Engineer: The target is a DUF3850 domain-containing protein: MQHDLKCHPNYFEALNDGSKTFECRYNDRDFKVGDELLLREYDSKQGYTARCIVMTVTYVLSEFIGLKDGYVILGVKHEPIDYF

The starting antibody Fv, numbered sequentially along each chain, is: VH: QVQLVQSGAEVKKPGSSVKVSCKASGYIYTNSAISWVRQAPGQGLEWIGGIDDYNGKSNYNAKFQGRVTITVDKSTTTAYMELSSLRSEDTAVYFCARLEFRGGRIGMSVWGQGTTVTVSS VL: DIQMTQSPSSLSASVGDRVTITCKASQSISNYLAWYQQKPGKAPKFLIYAASSRASGVPDRFSGSGSGTDFTLTISSLQPEDFATYFCQQDLTGSMTFGQGTKLEIK

Backbone model:
């Protein structure tokens, strides 16, 4: 299943370059391992940009001391390829 | 979701240059590429070259090496293909197409409408 | 570069026929092979990827098979809208190479 999510530009850059491999989200979508996140870059002043990235959920941490109730941490991967 | 809109038809003289634009609207995956393909009248598809949006690397068909430059302006989501030293055999429809790697697939999944370039004296 | 050779160059068939188009690579490309459909005056349409997987919205009558050097596109029951030229394309290397095309004419 694919979930459309807004992503702040700073987090978007880190996900895109691979330095960030997780998402912390309120679990209103019932995220599952194997789901896709369509992360659409969203700037608070300009709204949506043209950029998006697709990440695969590899892990769901749902019950942990330190997580606010109803939130999950999603392990995600993006394995970019070189076309040329 | 994504649509590619190309610039209008061009009529050029031999020895001149042409620069065709290809603007994307909608979502653009950051790990994708733009490819340029031409088709002469009554002929098949000929790959010209492409540019990888993610790492900025380009590659060209050896036939066009030295005459073609492919660039992307990320701020406008527009790709460009410039072909110089035009000859009559460069008369063709020029297409841009977007390459995506998702789920183990690569392919030119979305194509522009084509730009007719006519080279005549 | 990898050369892609299609057979036949053209064929005529009737609505309801099963047609087969082949594509041969000059060296192994594993399953990195795509098929495109092009109607006159239009841009090509993405049909098959990874040799055998249908792109979104492609009818079940289209199927691809093969691996290595020999690939086949099959249309199981030809429809009037299938009149077109079909191209294979290797996507293993950065130099994307097309076959010369197969023109399918409907009798």
């Amino acid at each position: 299943m694919q979930h459309d999510l807004k992503c702040h530009p700073n987090y978007f850059e880190a996900l895109n370059d691979g330095s960030k491999t997780f998402e912390c989200r309120y679990n209103d979508r019932d995220f599952k391992v194997g789901d896709e996140l369509l992360l659409r870059e969203y700037d608070s002043k300009q709204g949506y940009t043209a950029r998006c990235i697709v990440m695969t959920v590899t892990y769901v941490l749902s019950e942990f001391i330190g997580l606010k109730d109803g939130y999950v941490i999603l392990g995600v991967k993006h394995e970019p390829i070189d076309y040329f | 979701q994504v649509q590619l809109v190309q610039s209008g038809a061009e009529v050029k003289k031999p020895g001149s240059s042409v620069k065709v634009s290809c603007k994307a609207s909608g979502y653009i995956y950051t790990n994708s590429a733009i490819s340029w393909v031409r088709q002469a009248p009554g002929q098949g598809l000929e790959w010209i070259g492409g540019i990888d949006d993610y790492n900025g690397k380009s590659n060209y068909n050896a036939k066009f090496q030295g005459r073609v430059t492919i660039t992307v302006d990320k701020s406008t989501t527009t790709a460009y293909m410039e072909l110089s030293s035009l000859r009559s055999e460069d008369t063709a429809v020029y297409f841009c197409a977007r390459l995506e790697f998702r789920g183990g697939r690569i392919g030119m999944s979305v194509w522009g409408q084509g730009t007719t370039v006519t080279v005549s004296s | 570069d990898i050369q892609m050779t299609q057979s036949p160059s053209s064929l005529s068939a009737s609505v309801g026929d099963r047609v087969t188009i082949t594509c041969k690579a000059s060296q192994s490309i594993s399953n990195y092979l795509a098929w495109y459909q092009q109607k006159p005056g239009k841009a090509p349409k993405f049909l098959i990827y990874a040799a055998s997987s249908r792109a979104s919205g492609v009818p079940d009558r289209f199927s691809g098979s093969g691996s290595g050097t020999d690939f086949t596109l099959t249309i199981s029951s030809l429809q009037p809208e299938d009149f077109a030229t079909y191209f294979c394309q290797q996507d293993l290397t950065g130099s994307m190479t097309f076959g010369q095309g197969t023109k399918l004419e409907i009798k």

Analyst: All structures and outcomes here are computed predictions rather than measurements.

Engineer: What does heavy-chain Y29S do?

Analyst: It is predicted to destabilize the complex. In CDR-H1, the tyrosine rests against target C52 and V54, a surface that serine is probably too small to cover. This design cannot be placed reliably, so its contacts are unknown.

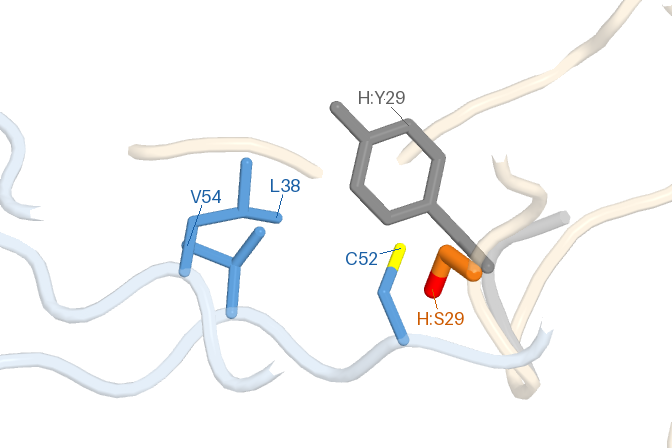
Heavy-chain Y29S near target L38, C52 and V54, with the old side chain gray, the new one orange and target residues blue. In every panel, a dashed line is a polar contact in that particular model; a bond that most other predictions lack is treated as absent in the text.

Engineer: And heavy-chain A33G?

Analyst: Destabilization is predicted again. This CDR-H1 alanine touches target Y83 and F84. Glycine removes its methyl group and may loosen the backbone, though the modelled arrangement is too uncertain to confirm either explanation.

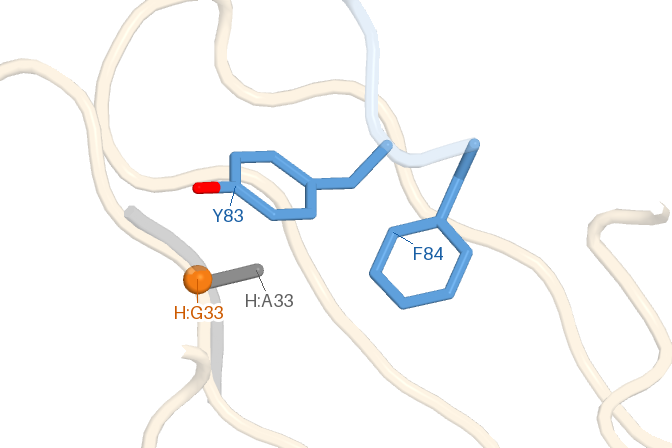
Heavy-chain A33G laid onto the earlier pose, beside target Y83 and F84.

Engineer: What about heavy-chain G103R/G107R in CDR-H3?

Analyst: The pair is predicted to stabilize the complex greatly, making this design the current lead. Neither glycine has a lasting target contact. R103 grazes target E36, T56 and E79, while R107 finds no steady partner. Positive charge plausibly suits those glutamates, but neither replacement can be credited alone.

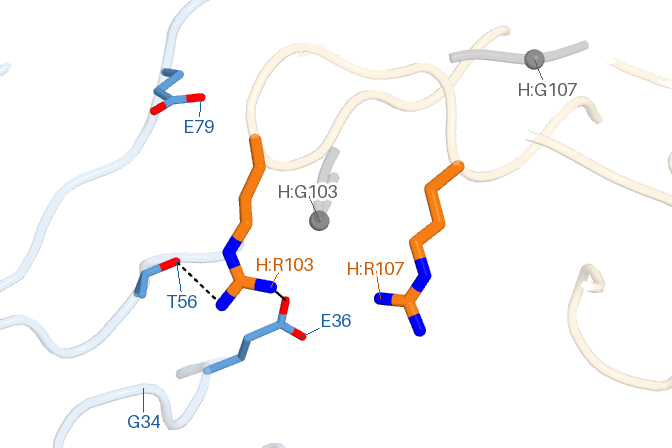
Heavy-chain G103R/G107R near target G34, E36, T56 and E79, with the old binder laid onto the new pose.

Engineer: How does adding heavy-chain S109V fare?

Analyst: It is predicted to stabilize the complex and joins the current lead. Neither residue at this CDR-H3 position steadily touches the target. Elsewhere, heavy-chain I28, T30 and L99 gain packing against target A50, N16 and Y83, respectively, while other contacts disappear. The effect may be indirect, perhaps through loop shape.

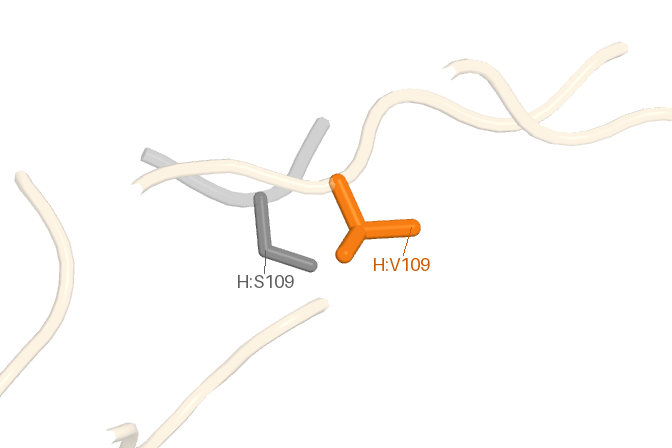
Heavy-chain S109V, with no target residue close enough to draw.

Engineer: What happens with heavy-chain Y54Q in CDR-H2?

Analyst: The prediction is a destabilized complex. Tyrosine lies against target N16 and P80 and hydrogen-bonds to the N16 backbone. Glutamine still touches P80 and bonds to target N16, H78 and the I81 backbone, but heavy-chain N31 loses its hold on P80 and I81. The new hydrogen bonds apparently do not make up for the missing ring.

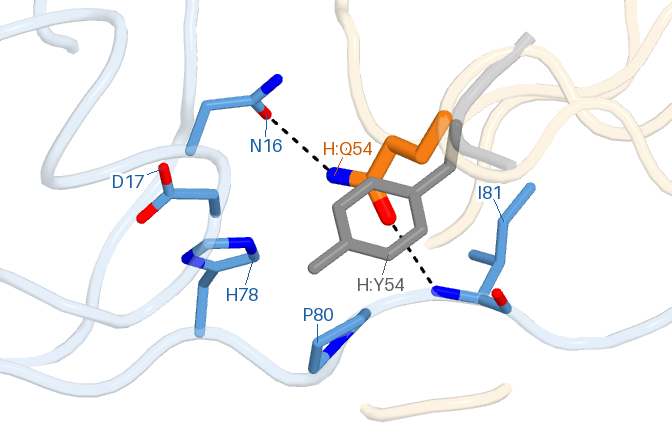
Heavy-chain Y54Q among target N16, D17, H78, P80 and I81.

Engineer: And heavy-chain D52M?

Analyst: That is predicted to destabilize the complex severely. Despite sitting near the like charge of target D82, this CDR-H2 aspartate hydrogen-bonds to the backbone of target Y83 and F84. Methionine offers only packing against target I81 and F84, suggesting that those bonds outweigh any charge repulsion.

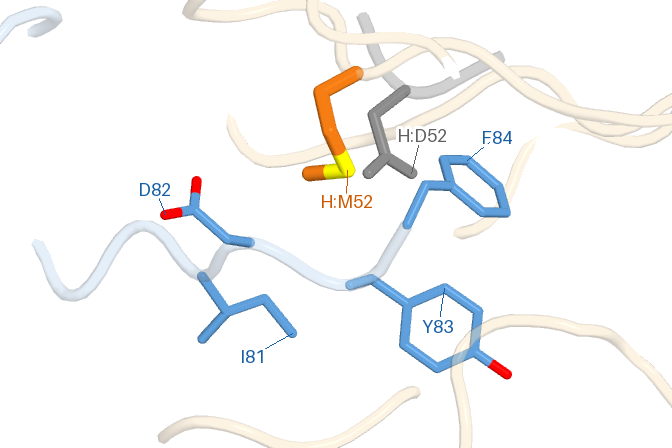
Heavy-chain D52M beside target I81, D82, Y83 and F84.

Engineer: How does heavy-chain Y29F compare?

Analyst: Predicted stability is essentially unchanged, so the current lead keeps tyrosine. Either ring covers target L38, C52 and V54. Together with the serine result, this suggests that the hydrophobic patch needs the ring's bulk and has little use for the hydroxyl.

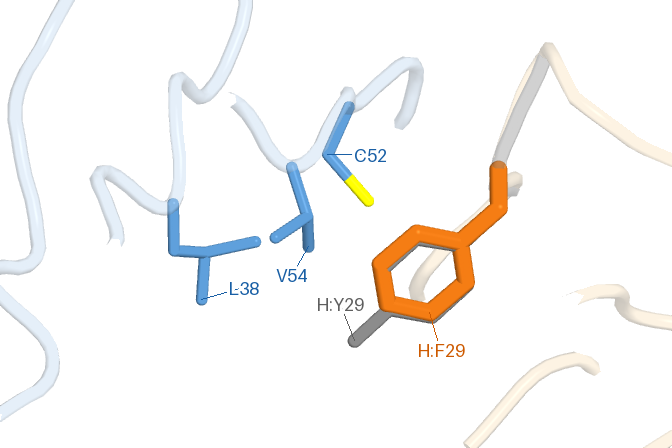
Heavy-chain Y29F beside target L38, C52 and V54.

Engineer: What about heavy-chain K57I with light-chain Q90Y?

Analyst: Together they are predicted to destabilize the complex strongly. The CDR-H2 lysine rests against target F84, which isoleucine only brushes. In CDR-L3, glutamine's faint contact with target Y83 disappears with tyrosine. Both changes reduce contact with the target's tail, but their effects cannot be separated.

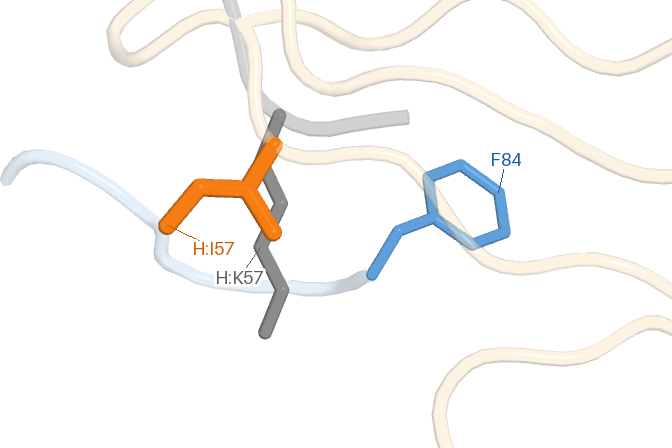
Heavy-chain K57I beside target F84.

Engineer: What does heavy-chain G50M do?

Analyst: It leaves predicted stability about the same and is not kept. This CDR-H2 glycine hardly reaches target F84, whereas methionine nestles against Y83 and F84. Shifts in CDR-H1, including heavy-chain Y29 leaving target L38, may offset the extra packing.

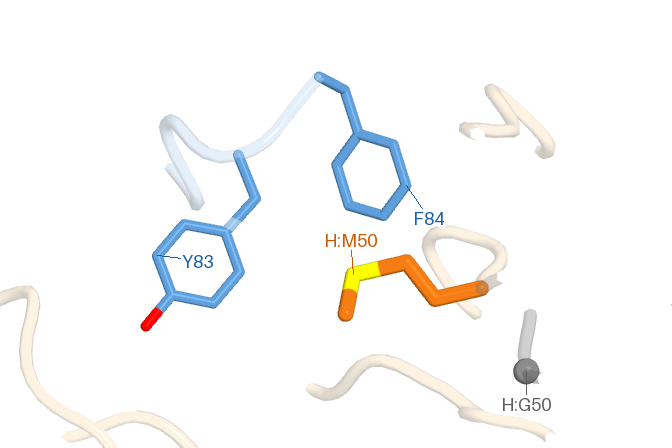
Heavy-chain G50M beside target Y83 and F84.

Engineer: And heavy-chain Y54W?

Analyst: No real change in stability is predicted, so tyrosine stays. Tryptophan gives up target N16, lies against P80 and I81, and hydrogen-bonds to D82 and the I81 backbone. Given the glutamine result, an aromatic ring beside P80 seems more important than any particular hydrogen bond.

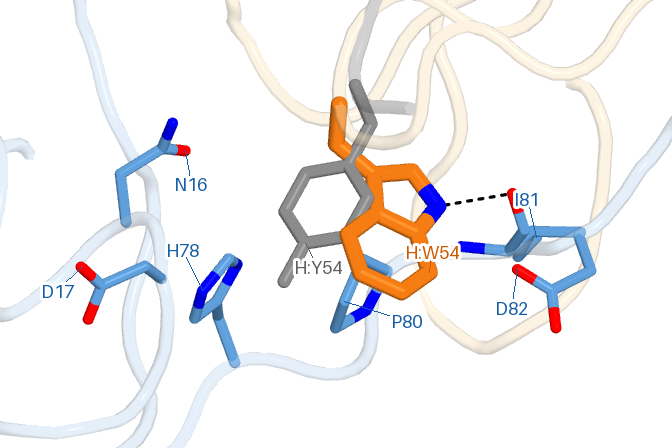
Heavy-chain Y54W near target N16, H78, P80, I81 and D82.

Engineer: How about heavy-chain K57F with light-chain D91W?

Analyst: A large destabilization is predicted. In the current lead, the lysine touches target F84, while the CDR-L3 aspartate touches target Y83 and bonds to it through its own backbone. The bulky rings might crowd the tail, but this design has no dependable structure, and either replacement could be responsible.

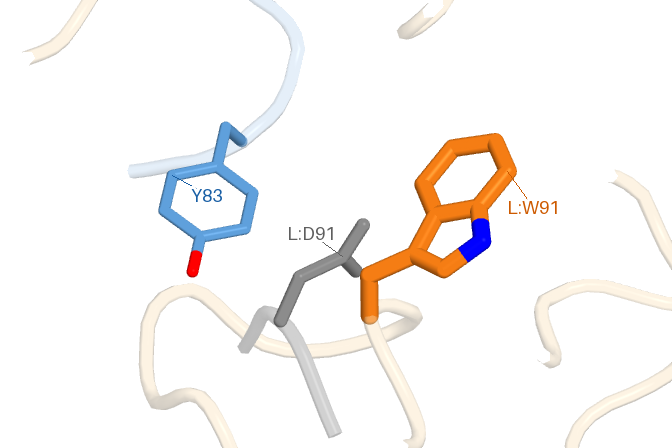
Light-chain D91W beside target Y83.

Engineer: What comes of heavy-chain N31L?

Analyst: It is predicted to destabilize the complex sharply. This CDR-H1 asparagine touches target P80 and hydrogen-bonds to the I81 backbone. Leucine preserves the packing, but its side chain cannot form the bond. The target's backbone here appears to need a polar partner.

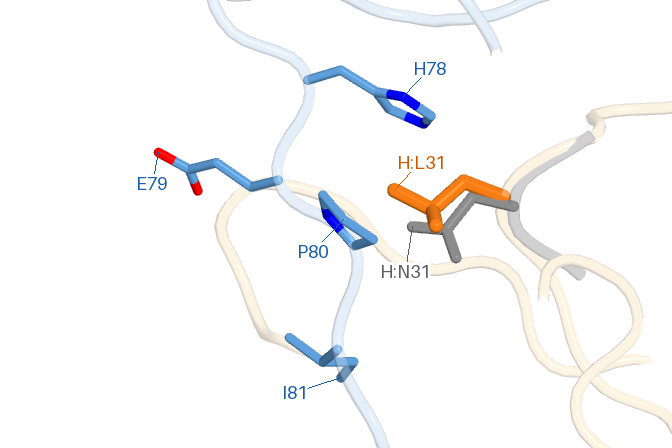
Heavy-chain N31L near target H78, E79, P80 and I81.

Engineer: And next door, heavy-chain T30L?

Analyst: This too is predicted to destabilize the complex greatly. Leucine retains threonine's contact with target F12 and its backbone pairing with C52, but loses the packing and hydrogen bond to N16. Heavy-chain N31 also lets go of target P80 and I81, so a small polar residue probably fits best.

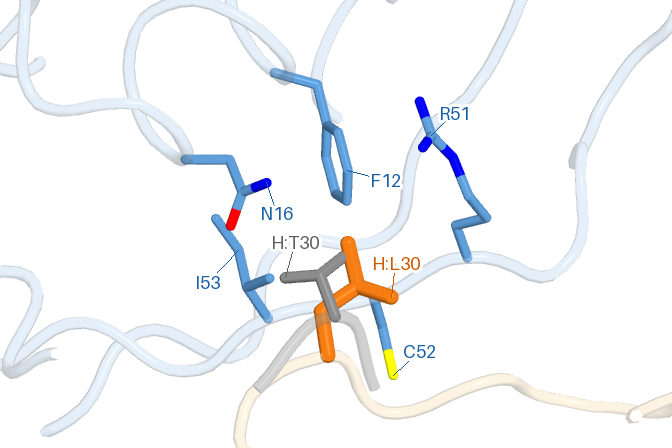
Heavy-chain T30L among target F12, N16, R51, C52 and I53.

Engineer: What about heavy-chain I28P with light-chain S95Y?

Analyst: The combination is predicted to destabilize the complex severely. The I28 backbone pairs with that of target A50 and C52, and the S95 backbone bonds to target Y83. Proline lacks an amide hydrogen and could break the pairing, but without a reliable structure or separate replacements, the cause remains open.

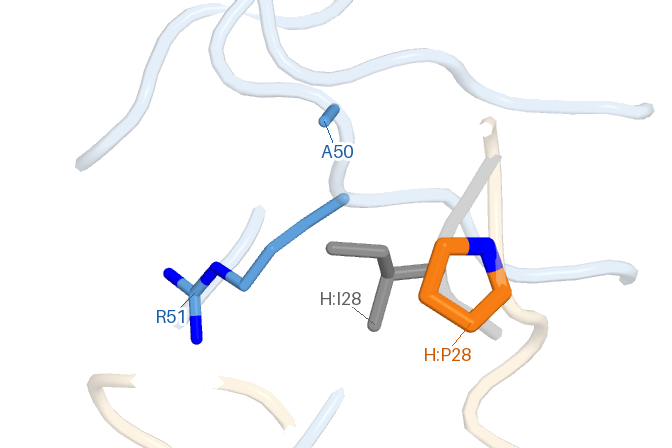
Heavy-chain I28P beside target A50 and R51.

Engineer: How does light-chain D91Q fare?

Analyst: It is predicted to stabilize the complex and enters the current lead. Glutamine keeps the backbone bond to target Y83, though not aspartate's packing. Meanwhile, heavy-chain D52 and N55 gain contacts with target I81, and heavy-chain K57 with target D82. Removing a negative charge near the acidic tail may help it settle.

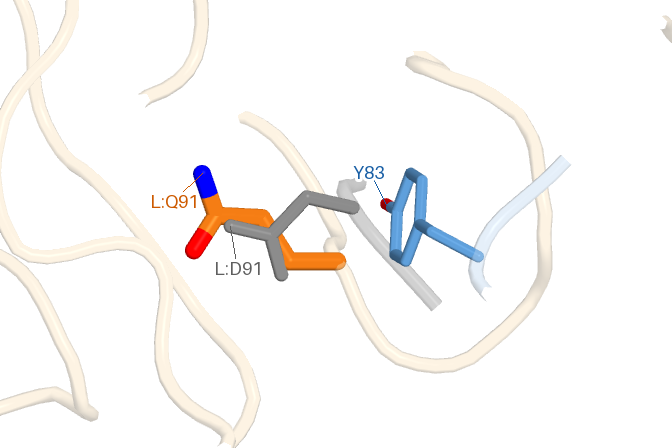
Light-chain D91Q beside target Y83.

Engineer: What does heavy-chain F101N do?

Analyst: Destabilization is the predicted result. This CDR-H3 phenylalanine lies against target I81 and Y83. Asparagine keeps I81 and adds backbone-mediated hydrogen bonds with target E79 and Y83, but loses the packing against Y83. Polar contacts seem a poor substitute for the ring.

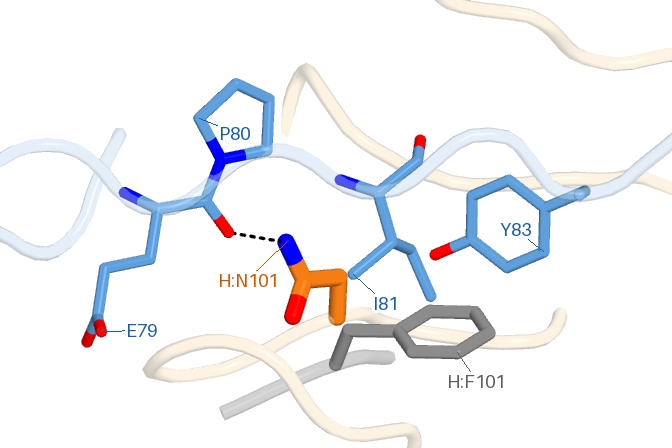
Heavy-chain F101N near target E79, P80, I81 and Y83.

Engineer: And heavy-chain N55R?

Analyst: It is predicted to destabilize the complex substantially. This CDR-H2 asparagine bonds to the backbone of target I81, whereas arginine merely skims I81 and D82. Heavy-chain N31 and D52 also lose bonds to the tail's backbone. Arginine's bulk probably disrupts that network, despite its complementary charge.

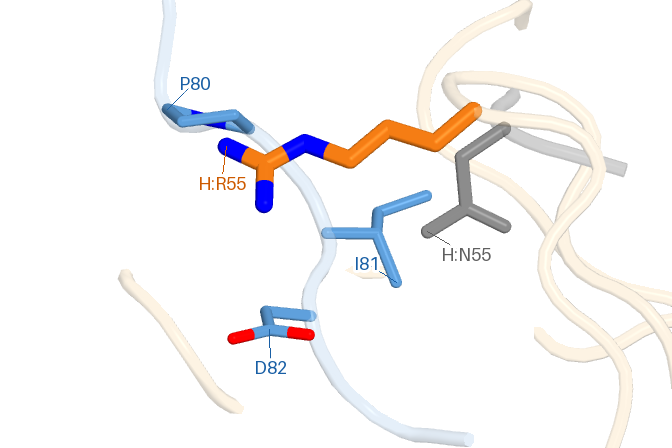
Heavy-chain N55R beside target P80, I81 and D82.

Engineer: Which design is best overall?

Analyst: The one carrying heavy-chain G103R/G107R/S109V and light-chain D91Q, predicted to form a far more stable complex than the starting antibody: VH: QVQLVQSGAEVKKPGSSVKVSCKASGYIYTNSAISWVRQAPGQGLEWIGGIDDYNGKSNYNAKFQGRVTITVDKSTTTAYMELSSLRSEDTAVYFCARLEFRRGRIRMVVWGQGTTVTVSS VL: DIQMTQSPSSLSASVGDRVTITCKASQSISNYLAWYQQKPGKAPKFLIYAASSRASGVPDRFSGSGSGTDFTLTISSLQPEDFATYFCQQQLTGSMTFGQGTKLEIK

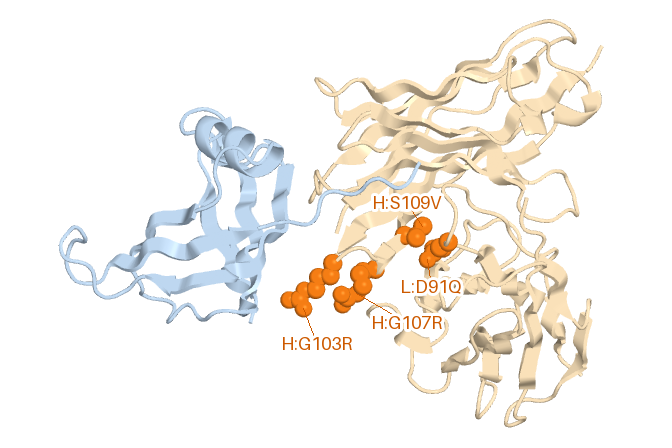
The whole final complex, with the target pale blue, the binder pale orange and side chains that differ from the start as orange spheres.

Engineer: What does this target want from a binder?

Analyst: The predictions favor gripping the target's strand around C52 and its tail from E79 to F84. At the strand, that means backbone pairing through heavy-chain I28 and T30, an aromatic ring at heavy-chain 29, and a small polar side chain at 30 to meet target N16.

Along the tail, they favor heavy-chain N31, D52 and N55 for hydrogen bonds to the target's backbone, aromatic rings at heavy-chain 54 and 101, and heavy-chain A33 against target F84. Neutral glutamine is preferred to aspartate at light-chain 91. In CDR-H3, the added arginine pair and V109 are favored, with heavy-chain R102 and R103 forming salt bridges to target E36 in the final model.

The predictions argue against removing the aromatic rings or trading the short hydrogen-bonding side chains at heavy-chain 30, 31, 52 and 55 for greasy or long ones. Proline at heavy-chain 28, hydrophobic residues at heavy-chain 57 and bulky rings in CDR-L3 also warrant caution, although that evidence comes only from paired replacements.